Nanobody edits against a probable molybdenum cofactor guanylyltransferase

Target, a probable molybdenum cofactor guanylyltransferase from Bacillota: MDKLSLTAVLLAGGDSKRMGTNKAFLALEGRNLVDIVFEKLDSLFSEVIVVTDRLDEFAYLPARVTTDLLNEGEKNALRGIHAGLTLSSHSSCFAVACDMPFLALSLIHCMSRFAGEFDVVVPRIGPYYQPLFAFYNKTTLEVINRQLENKKLKIVDFYSGLRLKEIGEETVRSFDPHMLSFYNINTKEDYLMAKKFYDPGKSALF

Starting nanobody, numbered sequentially along the chain: EVQLVESGGGLVQAGGSLRLSCVASGIPISLLVLAWYRQPPGNERDWVATILKDLTAYADSVKGRFTVSRDNAKNTLYLQMNSLEPEDTATYYCWDRFYKIWGQGTLVTVSS

Structure prediction before any mutation:
């Protein structure tokens, strides 16, 4: 299967203080979370950019590994999206966190069909967007810069002025009935449950 | 709209058993990732157990004593609590991961 002419931005920054360790390097069946996510993204996207404040720890990945491009201010996910969009060879980027090892590639592929037409392609489950499982077009860079200057760091705050494609729950569940794509590992109990349902044989495309 | 309603709490003596129920509405329970949490008096909510499909996980403090299960036909999640200890006294909550919805809670009091 040919890779998409789109970029994945893998956000591997931020502290795992609730876990007491860097959760990018927690293992499921002997594979680190970051490696699981990277392998899935690399299988689908022609370009993967890893954004992290720990360059040396991720230098082994066969991808561009970078920090965010801003000199001042607190680190956050929006800065990571900004860096990935700025450096991307393509006009649209899929932004995702490294703590989401159960990504459904078929769902991502479905969402990618809208990436050229909309500024943001993002799932919405009830009132909640999934902003770290979403496509962002380079057209969003100006709004992102304004958001960062105003110190409004909640990613969803800038959606109201953009061409937004919401991916509804029915569409999500048609590719991912239990919505495991959005299962992020934030706590010890999240990790314990993730170890029980991880199946390396089911990481294939589609 | 998705809603969760707990029931089955009450007063029980140490060593006793109790079964809690959490009835879901608005969506089939088989599609949910559900958990039990408990809040001891004056404390934060603590994780108790999670169920996804047929897979379950438990906090160390309840492992071997508590069993989570569900009945899809009744759209109900259960928590079977055996060998209860006074330390299990808490308000027990059912929680859905993706809708981020809590039930109202049901009080369990374990007397010595």
């Amino acid at each position: 299967m040919d890779k998409l002419s789109l970029t994945a931005v893998l956000l591997a920054g931020g502290d795992s203080k609730r876990m007491g360790t860097n959760k990018a390097f927690l293992a499921l069946e002997g594979r680190n979370l970051v490696d699981i996510v990277f392998e899935k993204l690399d299988s689908l996207f022609s370009e993967v950019i890893v954004v992290t404040d720990r360059l040396d720890e991720f230098a082994y990945l066969p991808a561009r590994v970078t920090t965010d491009l801003l000199n001042e201010g607190e680190k956050n996910a929006l800065r990571g999206i900004h860096a990935g969009l700025t450096l991307s060879s393509h006009s649209s980027c899929f932004a995702v966190a490294c703590d989401m090892p159960f990504l459904a590639l078929s769902l991502i592929h479905c969402m990618s069909r809208f990436a050229g037409e909309f500024d943001v392609v993002v799932p919405r489950i009830g009132p909640y967007y999934q902003p770290l499982f979403a496509f962002y077009n380079k057209t969003t860079l100006e709004v992102i810069n304004r958001q960062l200057e105003n110190k409004k760091l909640k990613i969803v705050d800038f959606y109201s002025g953009l061409r937004l494609k919401e991916i509804g729950e029915e569409t999500v569940r048609s590719f991912d009935p239990h919505m495991l794509s959005f299962y992020n590992i934030n706590t010890k109990e999240d990790y314990l449950m993730a170890k029980k349902f991880y199946d390396p044989g089911k990481s294939a495309l589609f | 709209e998705v809603q969760l309603v707990e029931s089955g709490g009450g007063l029980v003596q140490a060593g006793g058993s109790l079964r809690l129920s959490c009835v879901a509405s608005g969506i089939p329970i088989s599609l949910l990732v559900l958990a039990w949490y408990r809040q001891p008096p004056g404390n934060e909510r603590d994780w108790v157990a999670t169920i996804l499909k047929d897979l379950t996980a438990y906090a160390d403090s309840v492992k071997g004593r508590f069993t989570v299960s569900r009945d899809n036909a009744k759209n109900t999640l259960y928590l079977q609590m055996n060998s209860l200890e006074p330390e299990d006294t808490a308000t027990y909550y059912c929680w859905d991961r993706f809708y981020k919805i809590w039930g109202q809670g049901t009080l369990v009091t374990v007397s010595s």

All structures and binding effects here were predicted by a model, and experiments might show otherwise.

1. The first mutant carried L52F in CDR2, where the leucine had packed against target H178, L180 and F197. Predicted binding was stronger, and this mutant became the parent sequence. F52 kept all three partners, and its larger ring probably filled this mostly hydrophobic patch more fully. Elsewhere, binder R97 gained a hydrogen bond to target N184, while the CDR1 backbone lost those to target H178 and R173.

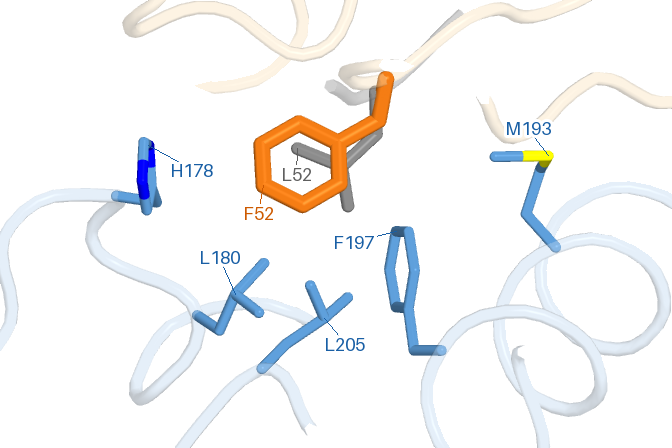
L52F, with the old side chain in gray, the new one in orange and target residues, including H178, L180 and F197, in blue. Only one of the repeated predictions is pictured each time, with dashes for its possible hydrogen bonds; some don't hold up in repeat predictions, and the text doesn't count them.

2. F98R replaced a CDR3 phenylalanine that lay against target M179, L180, F182 and Y183. This mutant had far weaker predicted binding and was dropped. The model could not place the complex with confidence, so no new contacts could be assigned. A charged side chain was probably a poor match for such a nonpolar surface.

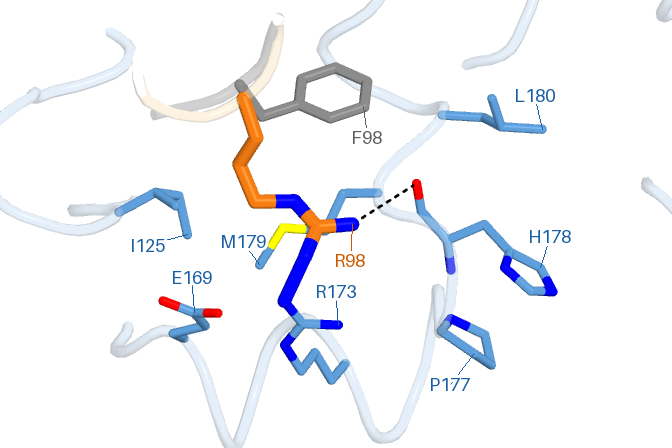
F98R, shown with target residues including H178, M179 and L180.

3. Binder L55, in CDR2, touched K196 and F197 on a target helix, and the next edit was L55H. Predicted binding weakened, so the leucine stayed. H55 kept both contacts and even added a hydrogen bond to the K196 backbone, which suggested that nonpolar character mattered more here than an extra polar link.

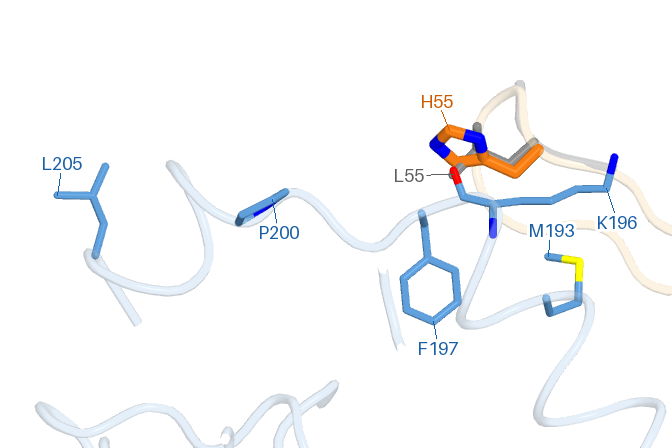
L55H, shown with target M193, K196 and F197.

4. F98P returned to the CDR3 ring on target M179, L180, F182 and Y183. The result was weaker predicted binding, and the edit was discarded. Proline reached only M179, binder R97 lost a hydrogen bond to target N184, and binder K100 left target Y128. The small, rigid residue likely covered too little surface and may have disturbed the loop.

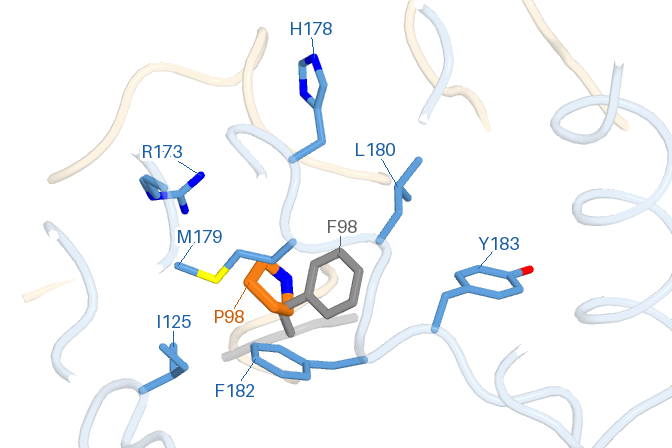
F98P, shown with target M179, L180, F182 and Y183.

5. R97K changed a CDR3 arginine that packed on target Y183, hydrogen-bonded to the backbone and side chain of N184, and formed a salt bridge with D190. Predicted binding grew stronger, making L52F+R97K the parent sequence. Lysine preserved all these interactions, while binder V33 gained contact with Y183 and binder F98 lost target F182. The slimmer cation may have fitted more easily, though the contacts did not clearly explain the gain.

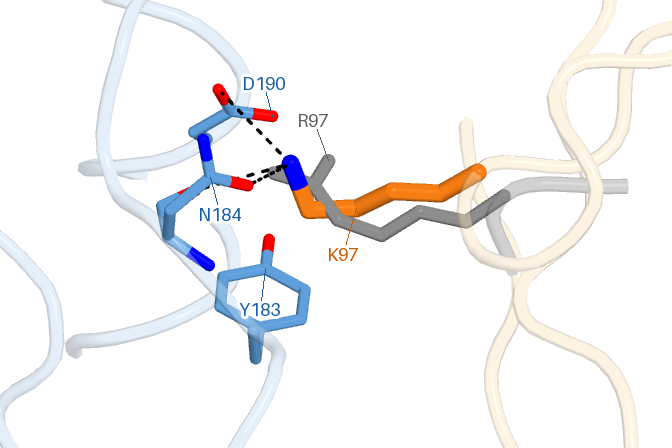
R97K, shown with target Y183, N184 and D190.

6. In the new parent sequence, binder L55 rested on target M193, K196 and F197. L55N gave weaker predicted binding and was not kept. Asparagine still touched K196 and F197 but lost M193. As with histidine, a polar group seemed ill suited to a surface made of methionine, phenylalanine and the hydrocarbon stem of a lysine.

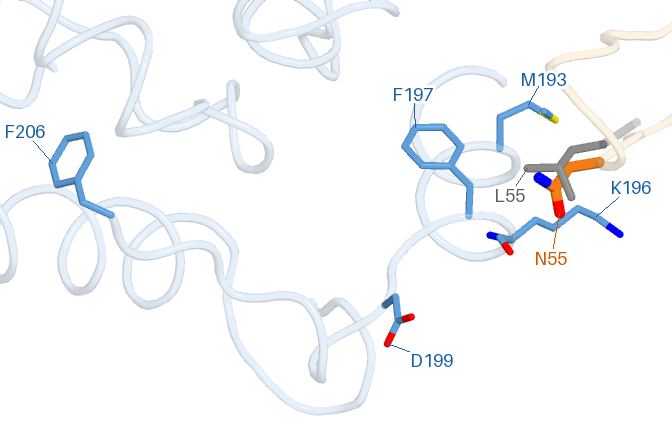
L55N, shown with target M193, K196 and F197.

7. The edit Y99W fell in CDR3, where the tyrosine packed against target I125, G126 and E169 and hydrogen-bonded to E169. Binding was predicted to be weaker, and Y99 was retained. Tryptophan lay against I125 and Y128 instead. New contacts from binder V2, L31 and K97 to target Y128, E169 and D190, respectively, apparently could not make up for the lost hydrogen bond and altered fit.

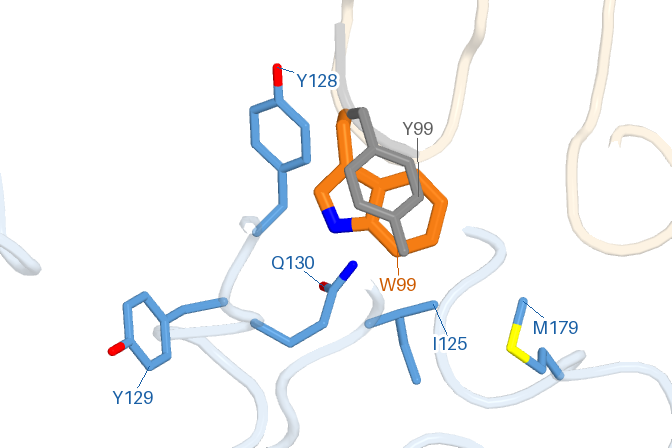
Y99W, with the old binder laid onto the new pose, shown with target residues including I125, Y128 and M179.

8. D54E lengthened a CDR2 aspartate that had no consistent contact with the target. Predicted binding was essentially unchanged, and the parent sequence stood. Glutamate found no steady partner either, so the same charge on a longer arm probably had nothing to act on.

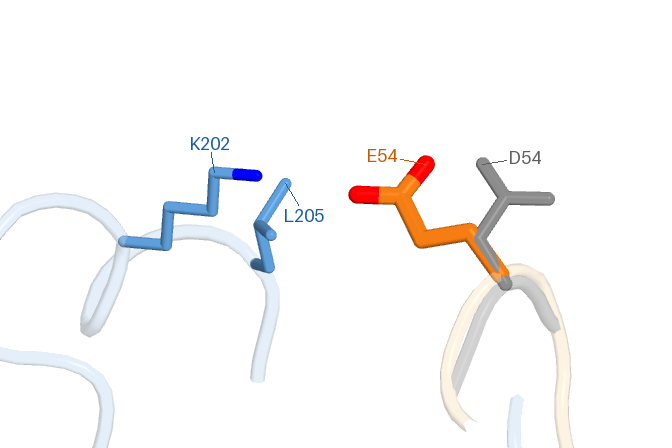
D54E, shown with target K202 and L205.

9. L55F put an aromatic ring in place of the CDR2 leucine on target M193, K196 and F197. Stronger predicted binding followed, and L52F+L55F+R97K became the parent sequence. F55 kept those partners and also reached K202, S203 and L205 in the target's C-terminal tail. Binder F52 traded target H178 for L205, and binder D54 gained hydrogen bonds to K202 and S203. The broad nonpolar ring likely gave the tail a surface to settle against.

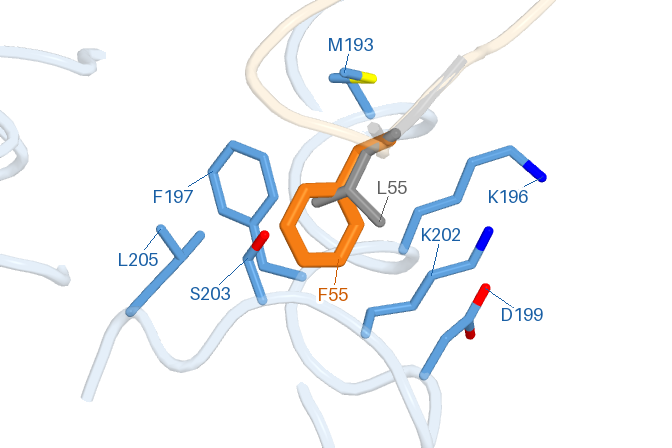
L55F, shown with target M193, K196, F197, K202, S203 and L205.

10. Binder T56, in CDR2, only grazed target M193 and K196. With T56N, predicted binding stayed about level, and the edit was not carried forward. Asparagine brushed the same two residues just as lightly, consistent with a side chain that contributed little.

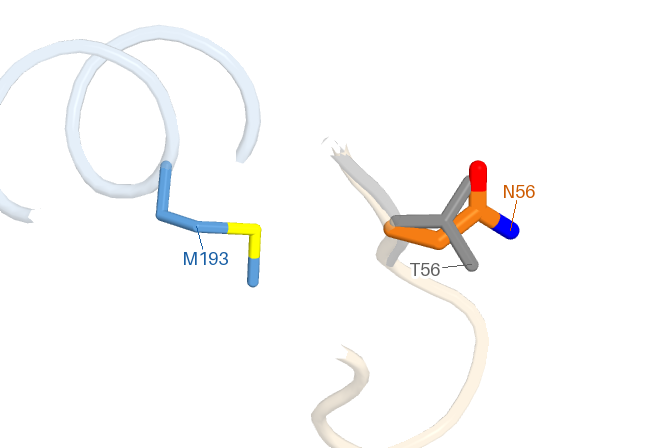
T56N, shown with target M193.

11. Y99W was tried on the current parent sequence, whose tyrosine still packed on target I125, G126 and E169 and hydrogen-bonded to E169. Predicted binding was again weaker, and the mutant was set aside. This time W99 touched I125 and M179, and binder F98 regained target F182. Both tryptophan mutants lost G126 and the bond to E169, which pointed to the tyrosine's shape and hydroxyl as the useful features.

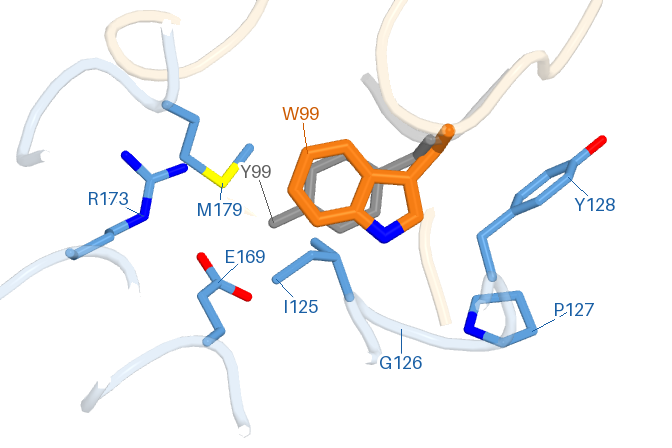
Y99W, shown with target residues including I125, G126, E169 and M179.

12. K100R altered a CDR3 lysine that made only glancing contact with target Y128. There was little difference in predicted binding, so lysine remained. Arginine did pack against Y128, as its flat guanidinium group often does with aromatic rings, but the added contact seemed to be worth little.

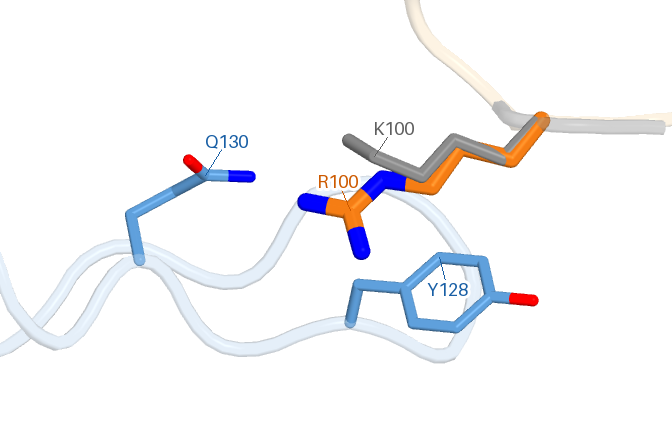
K100R, shown with target Y128 and Q130.

13. In CDR1, L31P replaced a leucine that leaned on target R173. The mutant was predicted to bind more weakly and was dropped. Proline still touched R173, and binder F98 picked up target F182, so the contacts did not account for the loss. Proline's restricted backbone and missing amide hydrogen may have strained the loop.

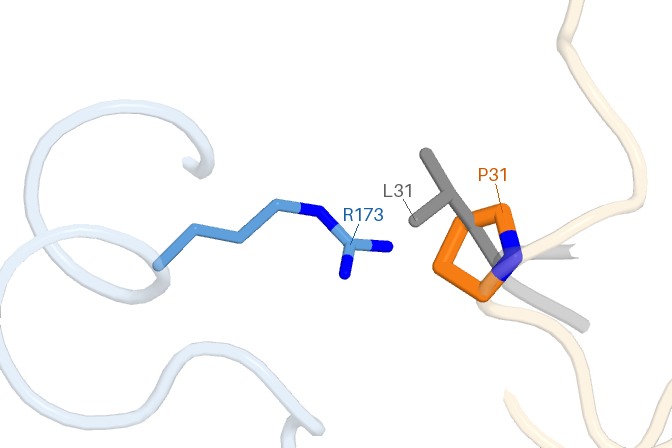
L31P, shown with target R173.

14. D54K reversed the charge of a CDR2 residue that now packed on target K202 and S203, with hydrogen bonds from its backbone to K202 and others to the backbone and side chain of S203. Predicted binding hardly moved, and the aspartate was kept. K54 merely skimmed target L205. Binder F55 lost target M193 and K202, binder F52 exchanged target L205 for F206, and binder K53 gained F206 and a hydrogen bond to target H178. The tail seemed able to rearrange, with new contacts perhaps offsetting the old.

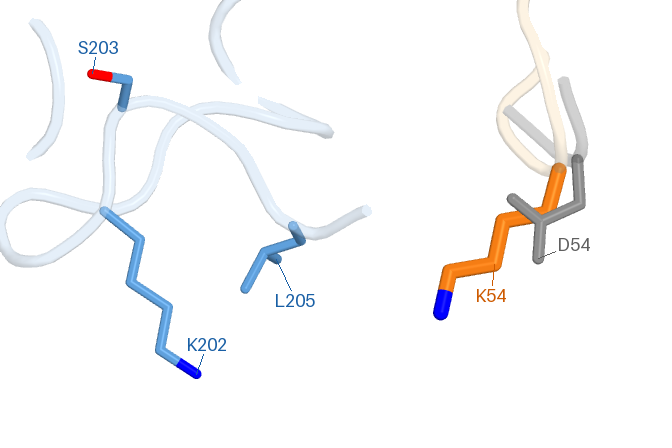
D54K, shown with target K202, S203 and L205.

15. F55P removed the CDR2 ring that spanned target M193, K196, F197, K202, S203 and L205. Predicted binding became far weaker, and F55 stayed. Proline held only K196 and F197, while binder F52 lost L205 and binder D54 lost K202. F52 regained target H178 and the backbone of binder T56 bonded to K196, but these probably could not replace the broad packing across helix and tail. Proline may also have distorted the CDR2 turn.

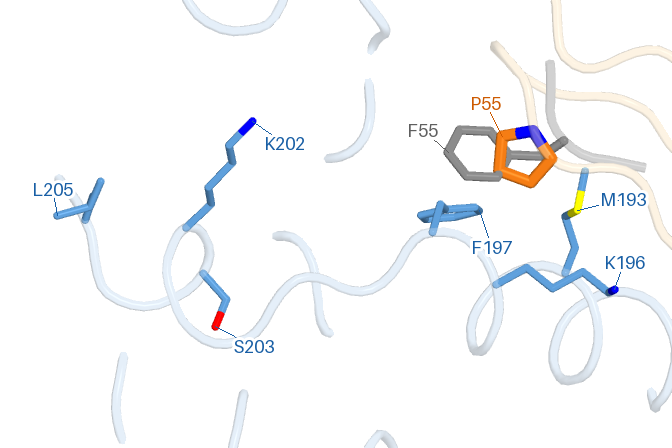
F55P, shown with target M193, K196, F197, K202, S203 and L205.

16. Y58N shrank a CDR2 tyrosine that scarcely reached target L192. Predicted binding was much the same, and the parent sequence was left alone. N58 made equally faint contact, and binder F98 picked up target Y183. The tyrosine ring evidently did little at this edge of the interface.

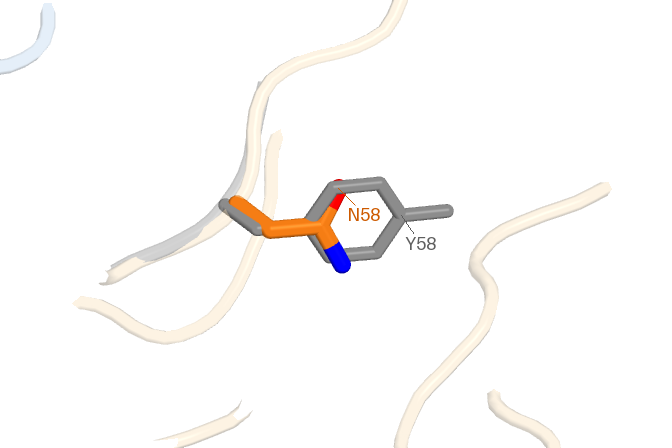
Y58N, with no target residue close enough to be drawn.

17. D54E was tested again, now with the binder's aspartate packed against and hydrogen-bonded to target K202 and S203. No clear change in predicted binding resulted, and the edit was not adopted. Glutamate touched both residues only lightly, and binder F55 lost S203. Together with D54K, this suggested that the hydrogen bonds at position 54 were dispensable.

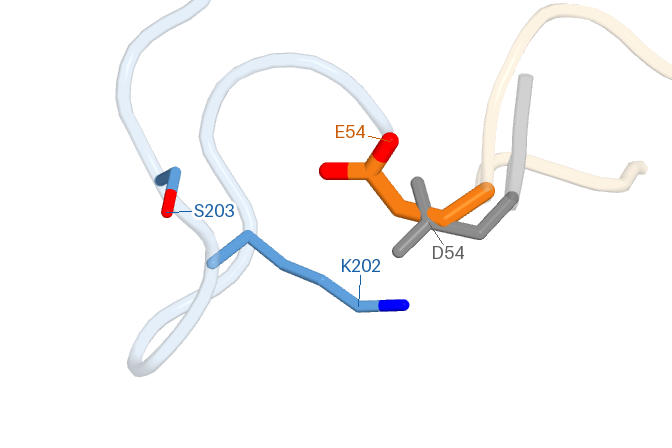
D54E, shown with target K202 and S203.

The best design was L52F+L55F+R97K, with a confidently modelled interface and far stronger predicted binding than the starting nanobody.

Final sequence: EVQLVESGGGLVQAGGSLRLSCVASGIPISLLVLAWYRQPPGNERDWVATIFKDFTAYADSVKGRFTVSRDNAKNTLYLQMNSLEPEDTATYYCWDKFYKIWGQGTLVTVSS

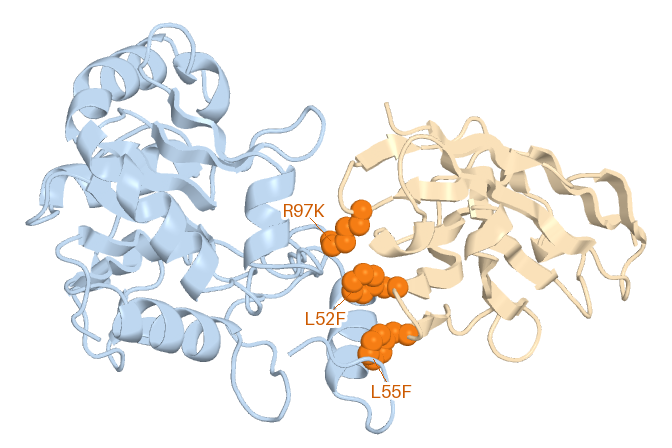
The whole final complex, with the target in pale blue, the binder in pale orange and the side chains that differ from the start as orange spheres.

For this target, the predictions favored large nonpolar rings in CDR2: F52 against target L180, F197 and L205, and F55 across the M193, K196 and F197 helix face and the adjoining tail. In CDR3 they favored a cation at 97, lysine over arginine, to meet target N184 and D190. They also favored tyrosine at 99, beside target I125 and G126 and hydrogen-bonded to E169. Phenylalanine was the best residue tried at binder position 98, although target M179 was its only steady partner in the final model.

The predictions argued against polar residues at binder position 55, arginine at 98, tryptophan at 99 and proline at 31, 55 or 98. Binder positions 54, 56, 58 and 100 tolerated the edits tried but gained nothing from them. Binder Y37, W47, T50 and A57 together covered target E189, L192, M193 and K196, but were never varied, so their preferences remained unknown.